The target is a Trm112 family protein from environmental samples.

Target sequence: MNRKMLEILACPIDKFHPLELFANKSDDEKVAEGTLYCQECSRFFPIIDEIPIMLPDELRDKKQDIEFLKRNIKELPEKIVKQASPWHL

Starting minibinder: MDEELERLFDRMLELVEEYVPDEHKELVKEFVEDIKEKAKRGKRRAERVLLVKGAVWNILENMKREASS

Here is the predicted structure of the unmutated complex.
Amino acid sequence: MNRKMLEILACPIDKFHPLELFANKSDDEKVAEGTLYCQECSRFFPIIDEIPIMLPDELRDKKQDIEFLKRNIKELPEKIVKQASPWHL
Amino acid sequence: MDEELERLFDRMLELVEEYVPDEHKELVKEFVEDIKEKAKRGKRRAERVLLVKGAVWNILENMKREASS
């Protein structure tokens, strides 16, 4: 994901802008792996392979999301890993 | 199958060209094209399609809200 997309992306659930970025694999232009977080609804949206997974809960893959959280547990705050929606560790 | 995928992404790029402001247009086109290329390579094609539709709609709604406020 190009970092400039943060200027225009909003939460797919409540339309809150801006989203908070936690970059895990990135450079100054692009984020290959990271997390978008909405402070209004407490949802997280993984960025995997440079693509943000900005889907409503019913279209999310829980197994993939849990594995993502486990893979990134050291890079993410507790508000995401332990408390975020739609699920957490 | 691939023809339907191409048509969907072409439609998304048309919406970007028509509704996204010039200052963001190239950025959003790059975003849509990246998803298209990954959808063509991967087993999760339906998921990628849903991602681009949701993302383009989300971007347009946010820009419309900013213009209105």

Every structure and binding effect here is computed, and none is measured.

## Mutant 1

For Val28Tyr/Ile35Val/Trp57Glu, the predicted verdict is a badly impaired binder. In the starting design, binder Ile35 rests against target Ile51, while Val28 and Trp57 only graze target Ile8 and Lys15. The mutant cannot be placed reliably on the target. Tyrosine may crowd a valine-sized space, but the edits cannot be separated, and the starting design stays.

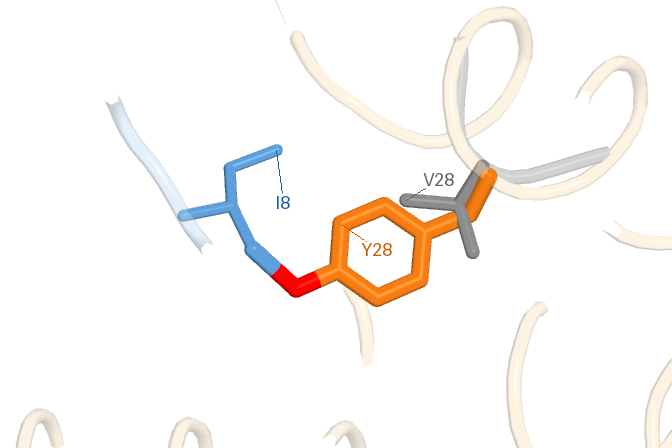
Val28Tyr near target Ile8, with the old side chain gray, the new one orange and target residues blue. These views use one predicted model apiece and draw its polar contacts as dashes; a bond that most other predictions lack is treated as absent in the text.

## Mutant 2

If the binder acquires Val28Leu/Glu30Asp/Asn58Val/Asn62Gln, the complex is expected to be less stable. On helix 3, binder Asn58 originally hydrogen bonds to the target backbone at Ala10 and Cys11, and Asn62 does so at Ile8. Binder Glu30 forms a salt bridge with target Lys30. No dependable binding mode emerges to show what replaces these contacts, and the edits are dropped.

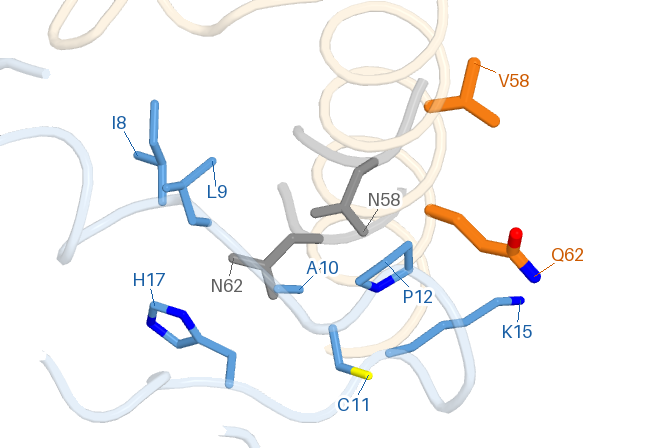
Asn58Val and Asn62Gln with target Ile8 through Pro12, Lys15 and His17.

## Mutant 3

Ile59Val/Asn62Ser/Arg65Ile leaves the binder's predicted potency about unchanged. Shortening binder Ile59 removes its contact with target Ile8 and Leu9. Binder positions 62 and 65 give up their hydrogen bonds to the target backbone, and the binder shifts. The contacts don't explain why these losses cost so little. Nothing is carried forward.

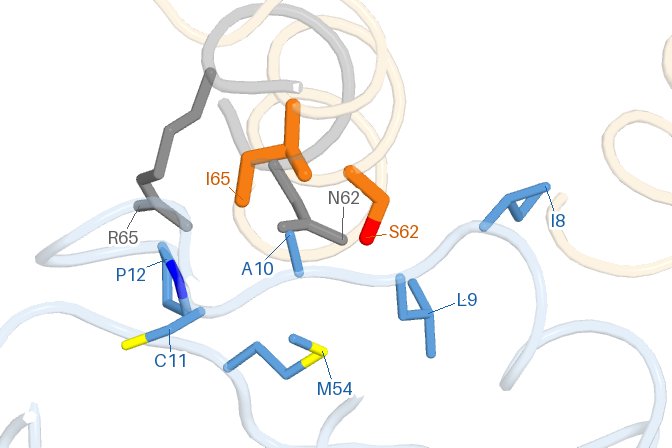
Asn62Ser and Arg65Ile near target Ile8 through Pro12 and Met54, with the old binder overlaid on the new pose.

## Mutant 4

With Val28Met/Glu30Tyr/Arg44Asn/Leu50Glu, the modelled complex weakens sharply. The edits remove the charges that pair binder Glu30 with target Lys30 and binder Arg44 with target Asp61. They also put a carboxylate where binder Leu50 meets target Leu59, and enlarge position 28 again. Any of these could contribute, but the mutant's placement is too uncertain to tell. It is discarded.

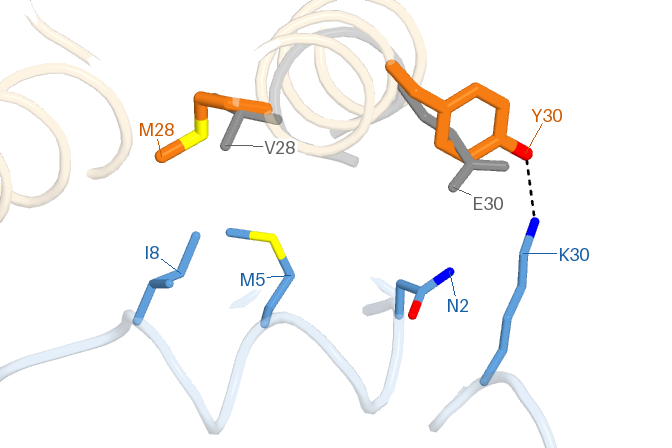
Glu30Tyr and Val28Met with target Asn2, Met5, Ile8 and Lys30.

## Mutant 5

Asn62Ser/Met63Phe/Glu66Leu is predicted to bind about as well as the best design so far. Binder Ser62 hydrogen bonds to the target backbone at Ile8 and now Ala10. However, binder Phe63 loses methionine's contact with target Ile8, and Leu66 finds no lasting partner. Gains and losses may cancel, and the starting design remains.

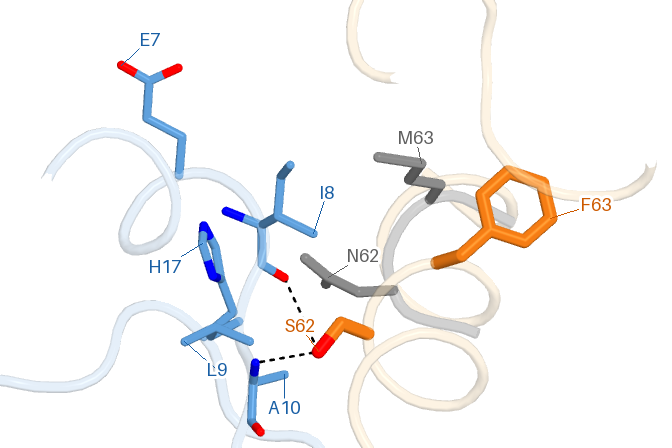
Asn62Ser and Met63Phe with target Glu7 through Ala10 and His17.

## Mutant 6

The computed verdict on Leu27Gln/Lys38Glu/Asn58Gln is a much poorer binder. Binder Leu27 normally lies against target Asn2, Lys4 and Met5, where glutamine offers less hydrophobic surface. Binder Lys38 sits by target Asp49, which could repel a glutamate, and Gln58 lengthens a side chain that bonds to the target backbone. These are only suspects, since no clear complex is modelled. None is kept.

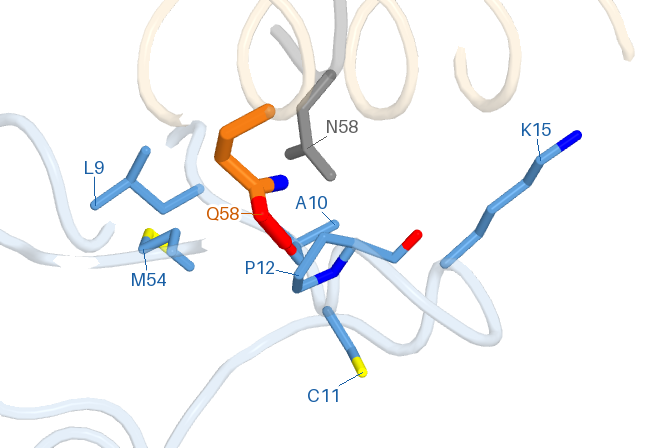
Asn58Gln with target Leu9 through Pro12, Lys15 and Met54.

## Mutant 7

Assuming the binder takes on Arg48Ile/Val52Ala, the modelled complex becomes more stable. On helix 3, binder Arg48 only skims target Ile51 and Ile53. Its replacement settles against Ile51, a plausible gain from matching hydrophobic side chains. Binder position 52 has no persistent target contact before or after. Elsewhere, binder Asp34 and Lys38 gain salt bridges with target Lys30 and Asp49, and binder Leu50 moves from target Leu59 to Leu55. Both edits are carried forward.

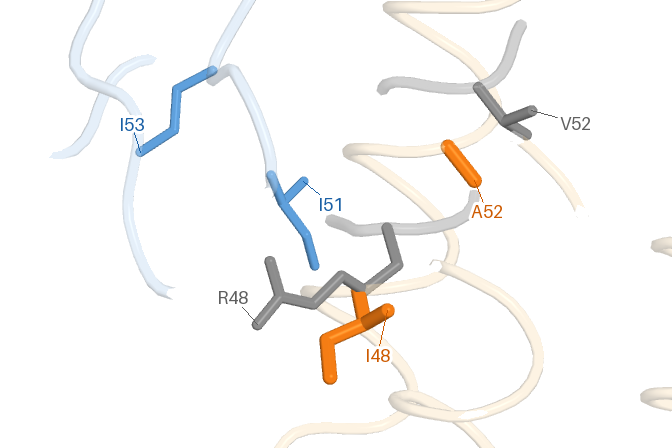
Arg48Ile and Val52Ala with target Ile51 and Ile53.

## Mutant 8

Gly54Ala/Glu61Asp makes the binder far more potent in the prediction. Binder Ala54 lightly touches target Met54, as the glycine does, and now Leu55 too. Binder Asp61 keeps the glutamate's salt bridge with target Lys15. Such small contact changes don't explain so large a gain. Alanine favors a helix much more than glycine does, so it may steady helix 3, though neither edit is tested alone. This becomes the best design so far.

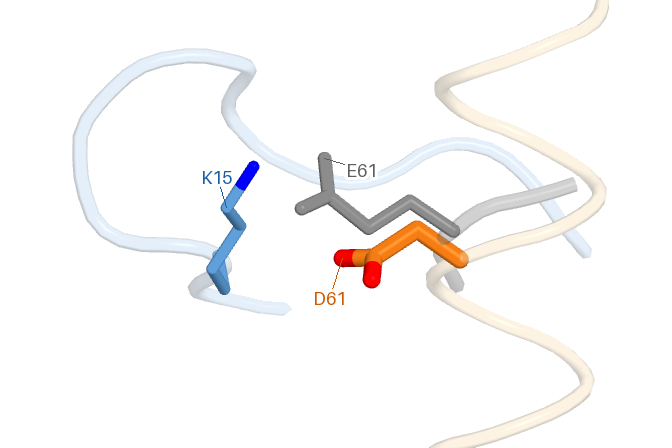
Glu61Asp with target Lys15.

## Mutant 9

Owing to Asp34Met/Leu51Arg/Asn62Gln, the complex is predicted to strengthen. Binder Asp34 pairs with target Lys30 but sits close to the like charge of target Glu50. Methionine trades both for contact with target Glu50 and Ile51, and binder Lys38 gains a salt bridge to Glu50.

Binder Arg51 stays against target Ile51 and Ile53, leaves Leu55 and hydrogen bonds to Gln64, which suits a long aliphatic stem with a polar tip. Binder Gln62 loses the backbone bond to target Ile8 but reaches His17. All three edits are kept.

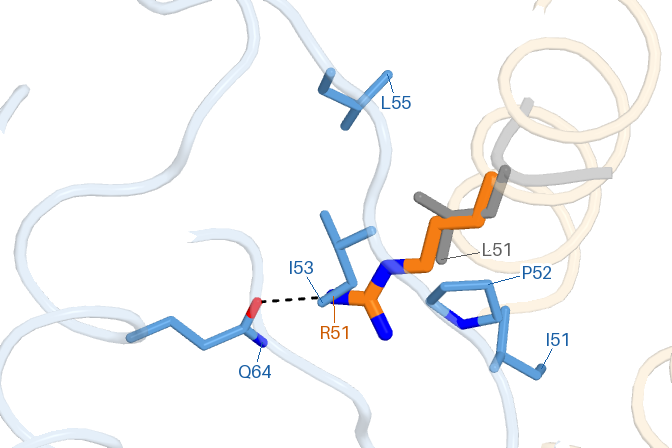
Leu51Arg with target Ile51, Pro52, Ile53, Leu55 and Gln64.

## Mutant 10

Val20Ser/Ile35Ala/Glu47Lys/Ile59Ala is expected to bind better than the best design so far. Binder Lys47 forms a salt bridge with target Asp61, where the glutamate only brushes Gln64. Binder Ala35 nearly lets go of target Ile51, and Ala59 keeps target Ile8 but loses Met5 and Leu9. Binder Ser20, in a loop, stays off the interface.

Meanwhile, binder Phe31 gains target Ile51, binder Asn58 gains target Leu9, and binder Glu30 hydrogen bonds to target Asn2, although the bridge to target Lys15 is lost. Smaller side chains may let their neighbors seat better. The whole set is carried forward.

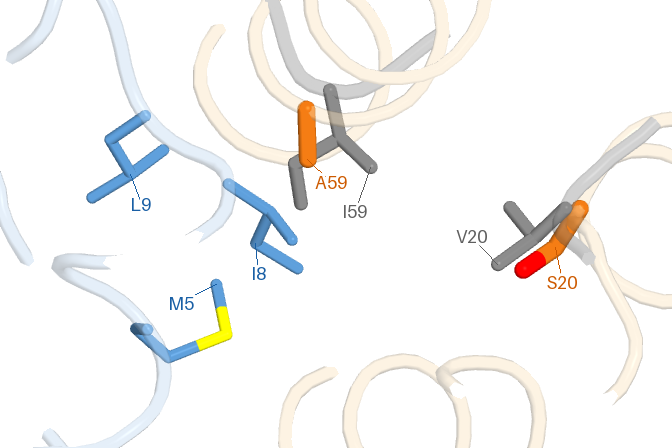
Ile59Ala and Val20Ser with target Met5, Ile8 and Leu9.

## Mutant 11

For Val28Leu/Met63Glu, the prediction is an impaired binder. Binder Leu28 reaches target Met5 and Ile8, more than valine manages, and binder Glu63 still lies against Ile8. Putting a charge on that hydrophobic side chain may cost more than the added contact earns, or leucine may fit poorly. Both edits are dropped.

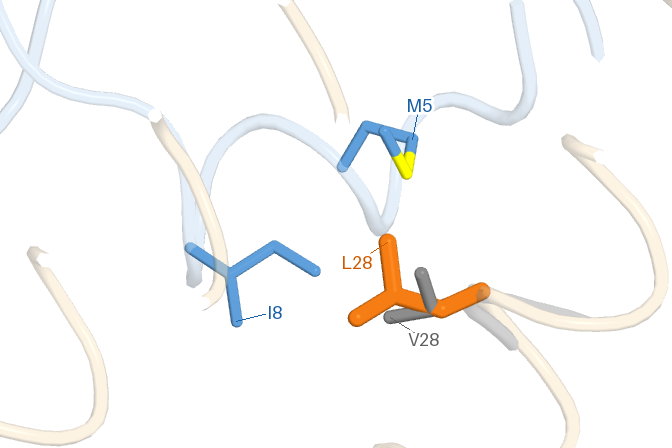
Val28Leu with target Met5 and Ile8.

## Mutant 12

Should the binder acquire Lys29Leu/Ser69Gln, the complex is expected to be about as stable as before. Neither binder position, one in helix 2 and one at the C-terminus, holds a target contact before or after, which fits the outcome. The edits are not kept.

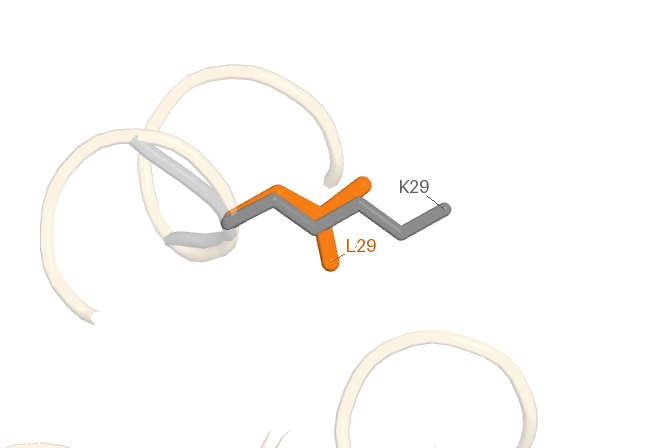
Lys29Leu, with no target residue close enough to draw.

## Mutant 13

Phe31Ile/Lys38Phe/Arg51Gln/Ala59Leu renders the binder far less potent in the model. Binder Phe31 has been covering target Met5, Ile51 and Pro52, and Lys38 bridging to target Asp49 and Glu50. The edits remove that ring and that charge, shorten the side chain that reaches target Gln64, and add bulk beside target Ile8. The mutant finds no convincing position, so blame cannot be assigned. It is discarded.

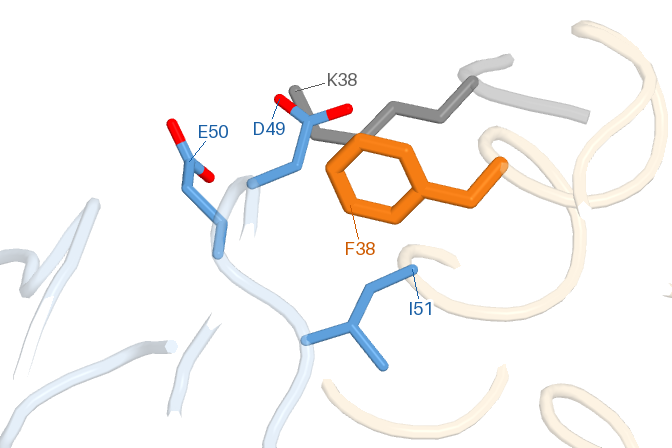
Lys38Phe with target Asp49, Glu50 and Ile51.

## Mutant 14

With His24Tyr/Met63Glu, the computed complex weakens. Binder Tyr24 keeps histidine's contact with target Ile8 and adds a hydrogen bond to Glu7. Binder Glu63, however, leaves Ile8 and only grazes target Lys15. Binder Gln62 loses target Ile8, Ala10 and His17, with binder Lys64 partly taking over. This suggests a disturbed end of helix 3, and neither edit stays.

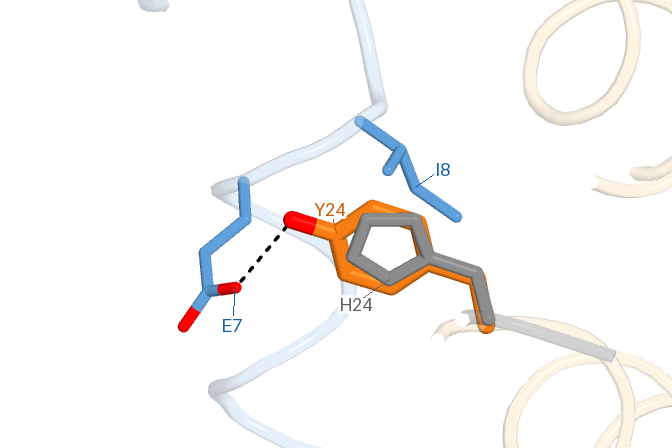
His24Tyr with target Glu7 and Ile8.

## Mutant 15

His24Arg/Leu27Phe/Lys38Leu/Arg51Gln is predicted to bind far worse than the best design so far. Binder His24 and Leu27 normally fit against the target's N-terminal stretch, from Asn2 to Ile8, and both grow larger. As in mutant 13, the binder loses the Lys38 and Arg51 charges and has no trustworthy placement. That shared pair is suspect but unproven, and the mutant is set aside.

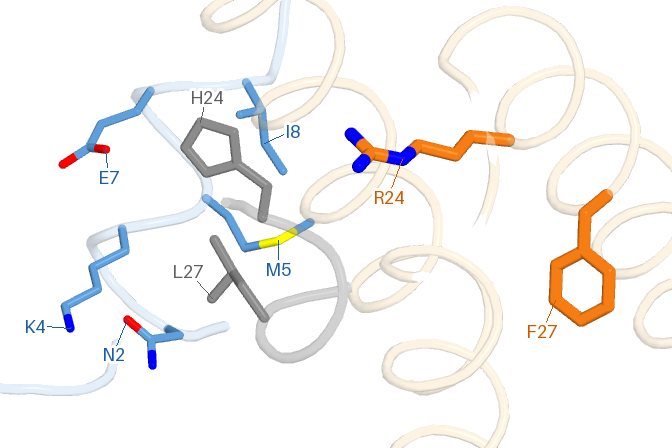
Leu27Phe and His24Arg overlaid on the earlier design's pose, with target Asn2, Lys4, Met5, Glu7 and Ile8.

## Mutant 16

The modelled verdict on Arg45Pro/Asn58Val/Glu66Met is an equivalent binder. Binder Val58 swaps asparagine's hydrogen bond to the target Ala10 backbone for nonpolar contact with target Leu9, Ala10, Pro12 and Met54, apparently an even trade. Binder Pro45 stays clear of the target, and Met66 only skims target Glu7. Valine at 58 is therefore tolerated here, though the edits are not adopted.

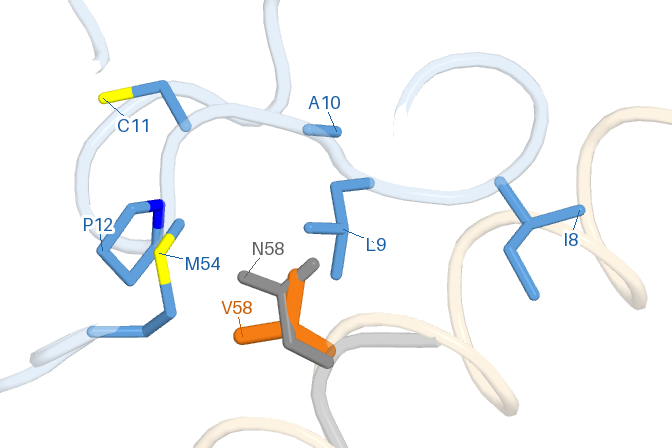
Asn58Val with target Ile8 through Pro12 and Met54.

## Mutant 17

If the binder acquires Glu30Gln/Ala59Glu, the complex is predicted to be much less stable. Binder Glu30 hydrogen bonds to target Asn2, which glutamine could in principle also do. Binder Ala59 sits against target Ile8, where burying a carboxylate seems the likelier problem. The mutant's position is too uncertain to confirm this, and it is dropped.

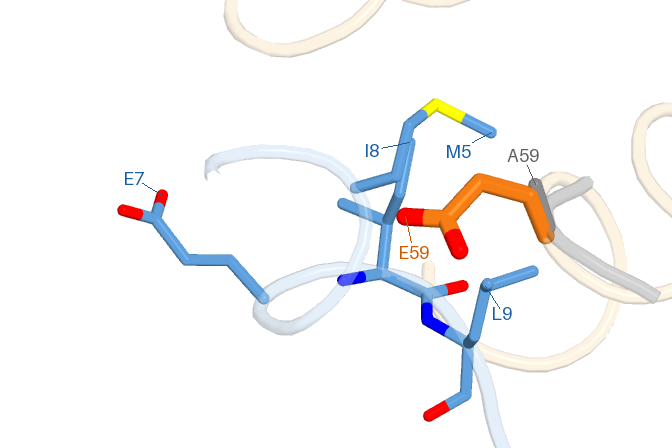
Ala59Glu overlaid on the earlier design's pose, with target Met5, Glu7, Ile8 and Leu9.

## Mutant 18

Phe31Arg/Arg65Trp sharply lowers the binder's predicted potency, and no reliable arrangement is found. Binder Trp65 would remove a like-charge encounter with target Lys15, though it adds bulk. Binder Arg31 would put a charge into the hydrophobic patch of target Met5, Ile51 and Pro52. Since mutant 3 tolerates losing Arg65, position 31 is the stronger suspect. Neither edit is kept.

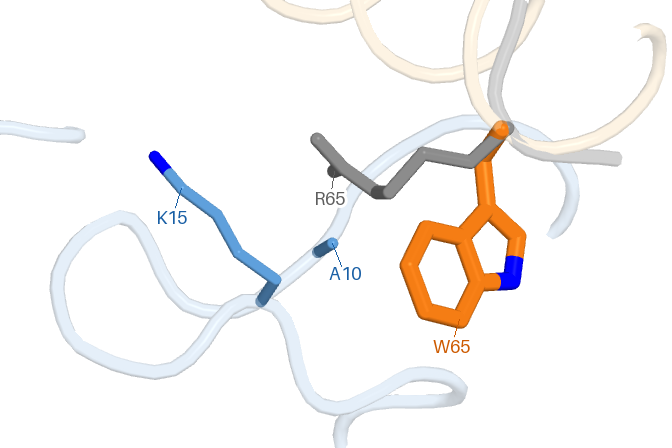
Arg65Trp overlaid on the earlier design's pose, with target Ala10 and Lys15.

## Mutant 19

Owing to Glu33Arg/Met63Glu/Glu66Met, the complex is expected to weaken. Binder position 33 stays away from the target, Met66 gains contact with target Ile8, and Glu63 again lies against Ile8. Every mutant carrying Met63Glu fares worse, whatever accompanies it, which suggests that a carboxylate suits this spot poorly. These edits are dropped too.

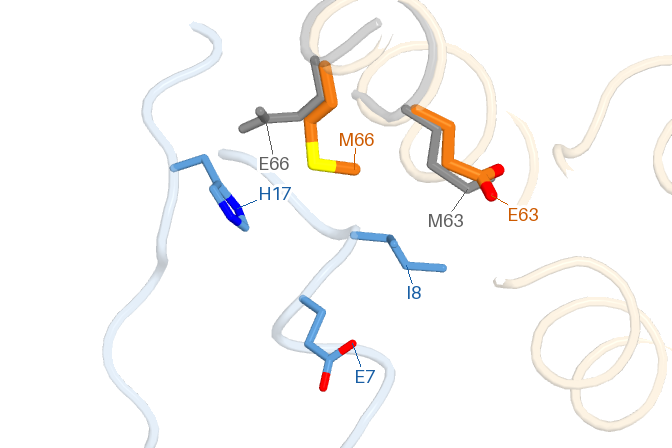
Met63Glu and Glu66Met with target Glu7, Ile8 and His17.

## What the target asks of a binder

The overall best is mutant 10, which also carries the edits of mutants 7, 8 and 9. It is predicted to bind far better than the starting design, with a confidently modelled interface.

Final sequence: MDEELERLFDRMLELVEEYSPDEHKELVKEFVEMAKEKAKRGKRRAKIVLRAKAAVWNALDQMKREASS

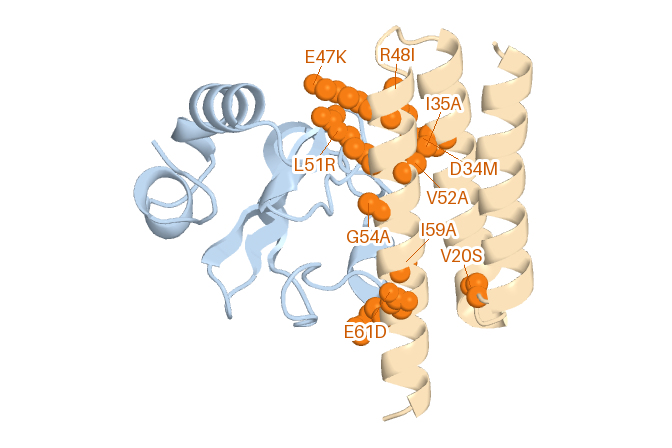
The whole final complex, with the target pale blue, the binder pale orange and side chains that differ from the start as orange spheres.

The predictions favor mostly nonpolar coverage of two target patches. Binder His24, Leu27, Ala59, Gln62 and Met63 cover the N-terminal region around target Met5 and Ile8. Binder Met34, Leu50 and the stem of Arg51 cover the loop from target Ile51 to Leu55, and the ring of binder Phe31 spans both patches. Within helix 3, the favored designs carry Ile48 and Ala54.

Around these patches, the predictions favor positive binder residues facing target acids: Lys38 for Asp49 and Glu50, and Lys47 for Asp61. Binder Glu30 and Arg51 supply hydrogen bonds to target Asn2 and Gln64. Binder position 58 accepts either asparagine bonded to the target backbone or valine against the same loop.

The predictions argue against carboxylates at binder positions 59 and 63, beside target Ile8, and against enlarging binder Val28 or replacing Leu27, Phe31 or Lys38. Every edit is tested in combination, so these preferences remain inferences.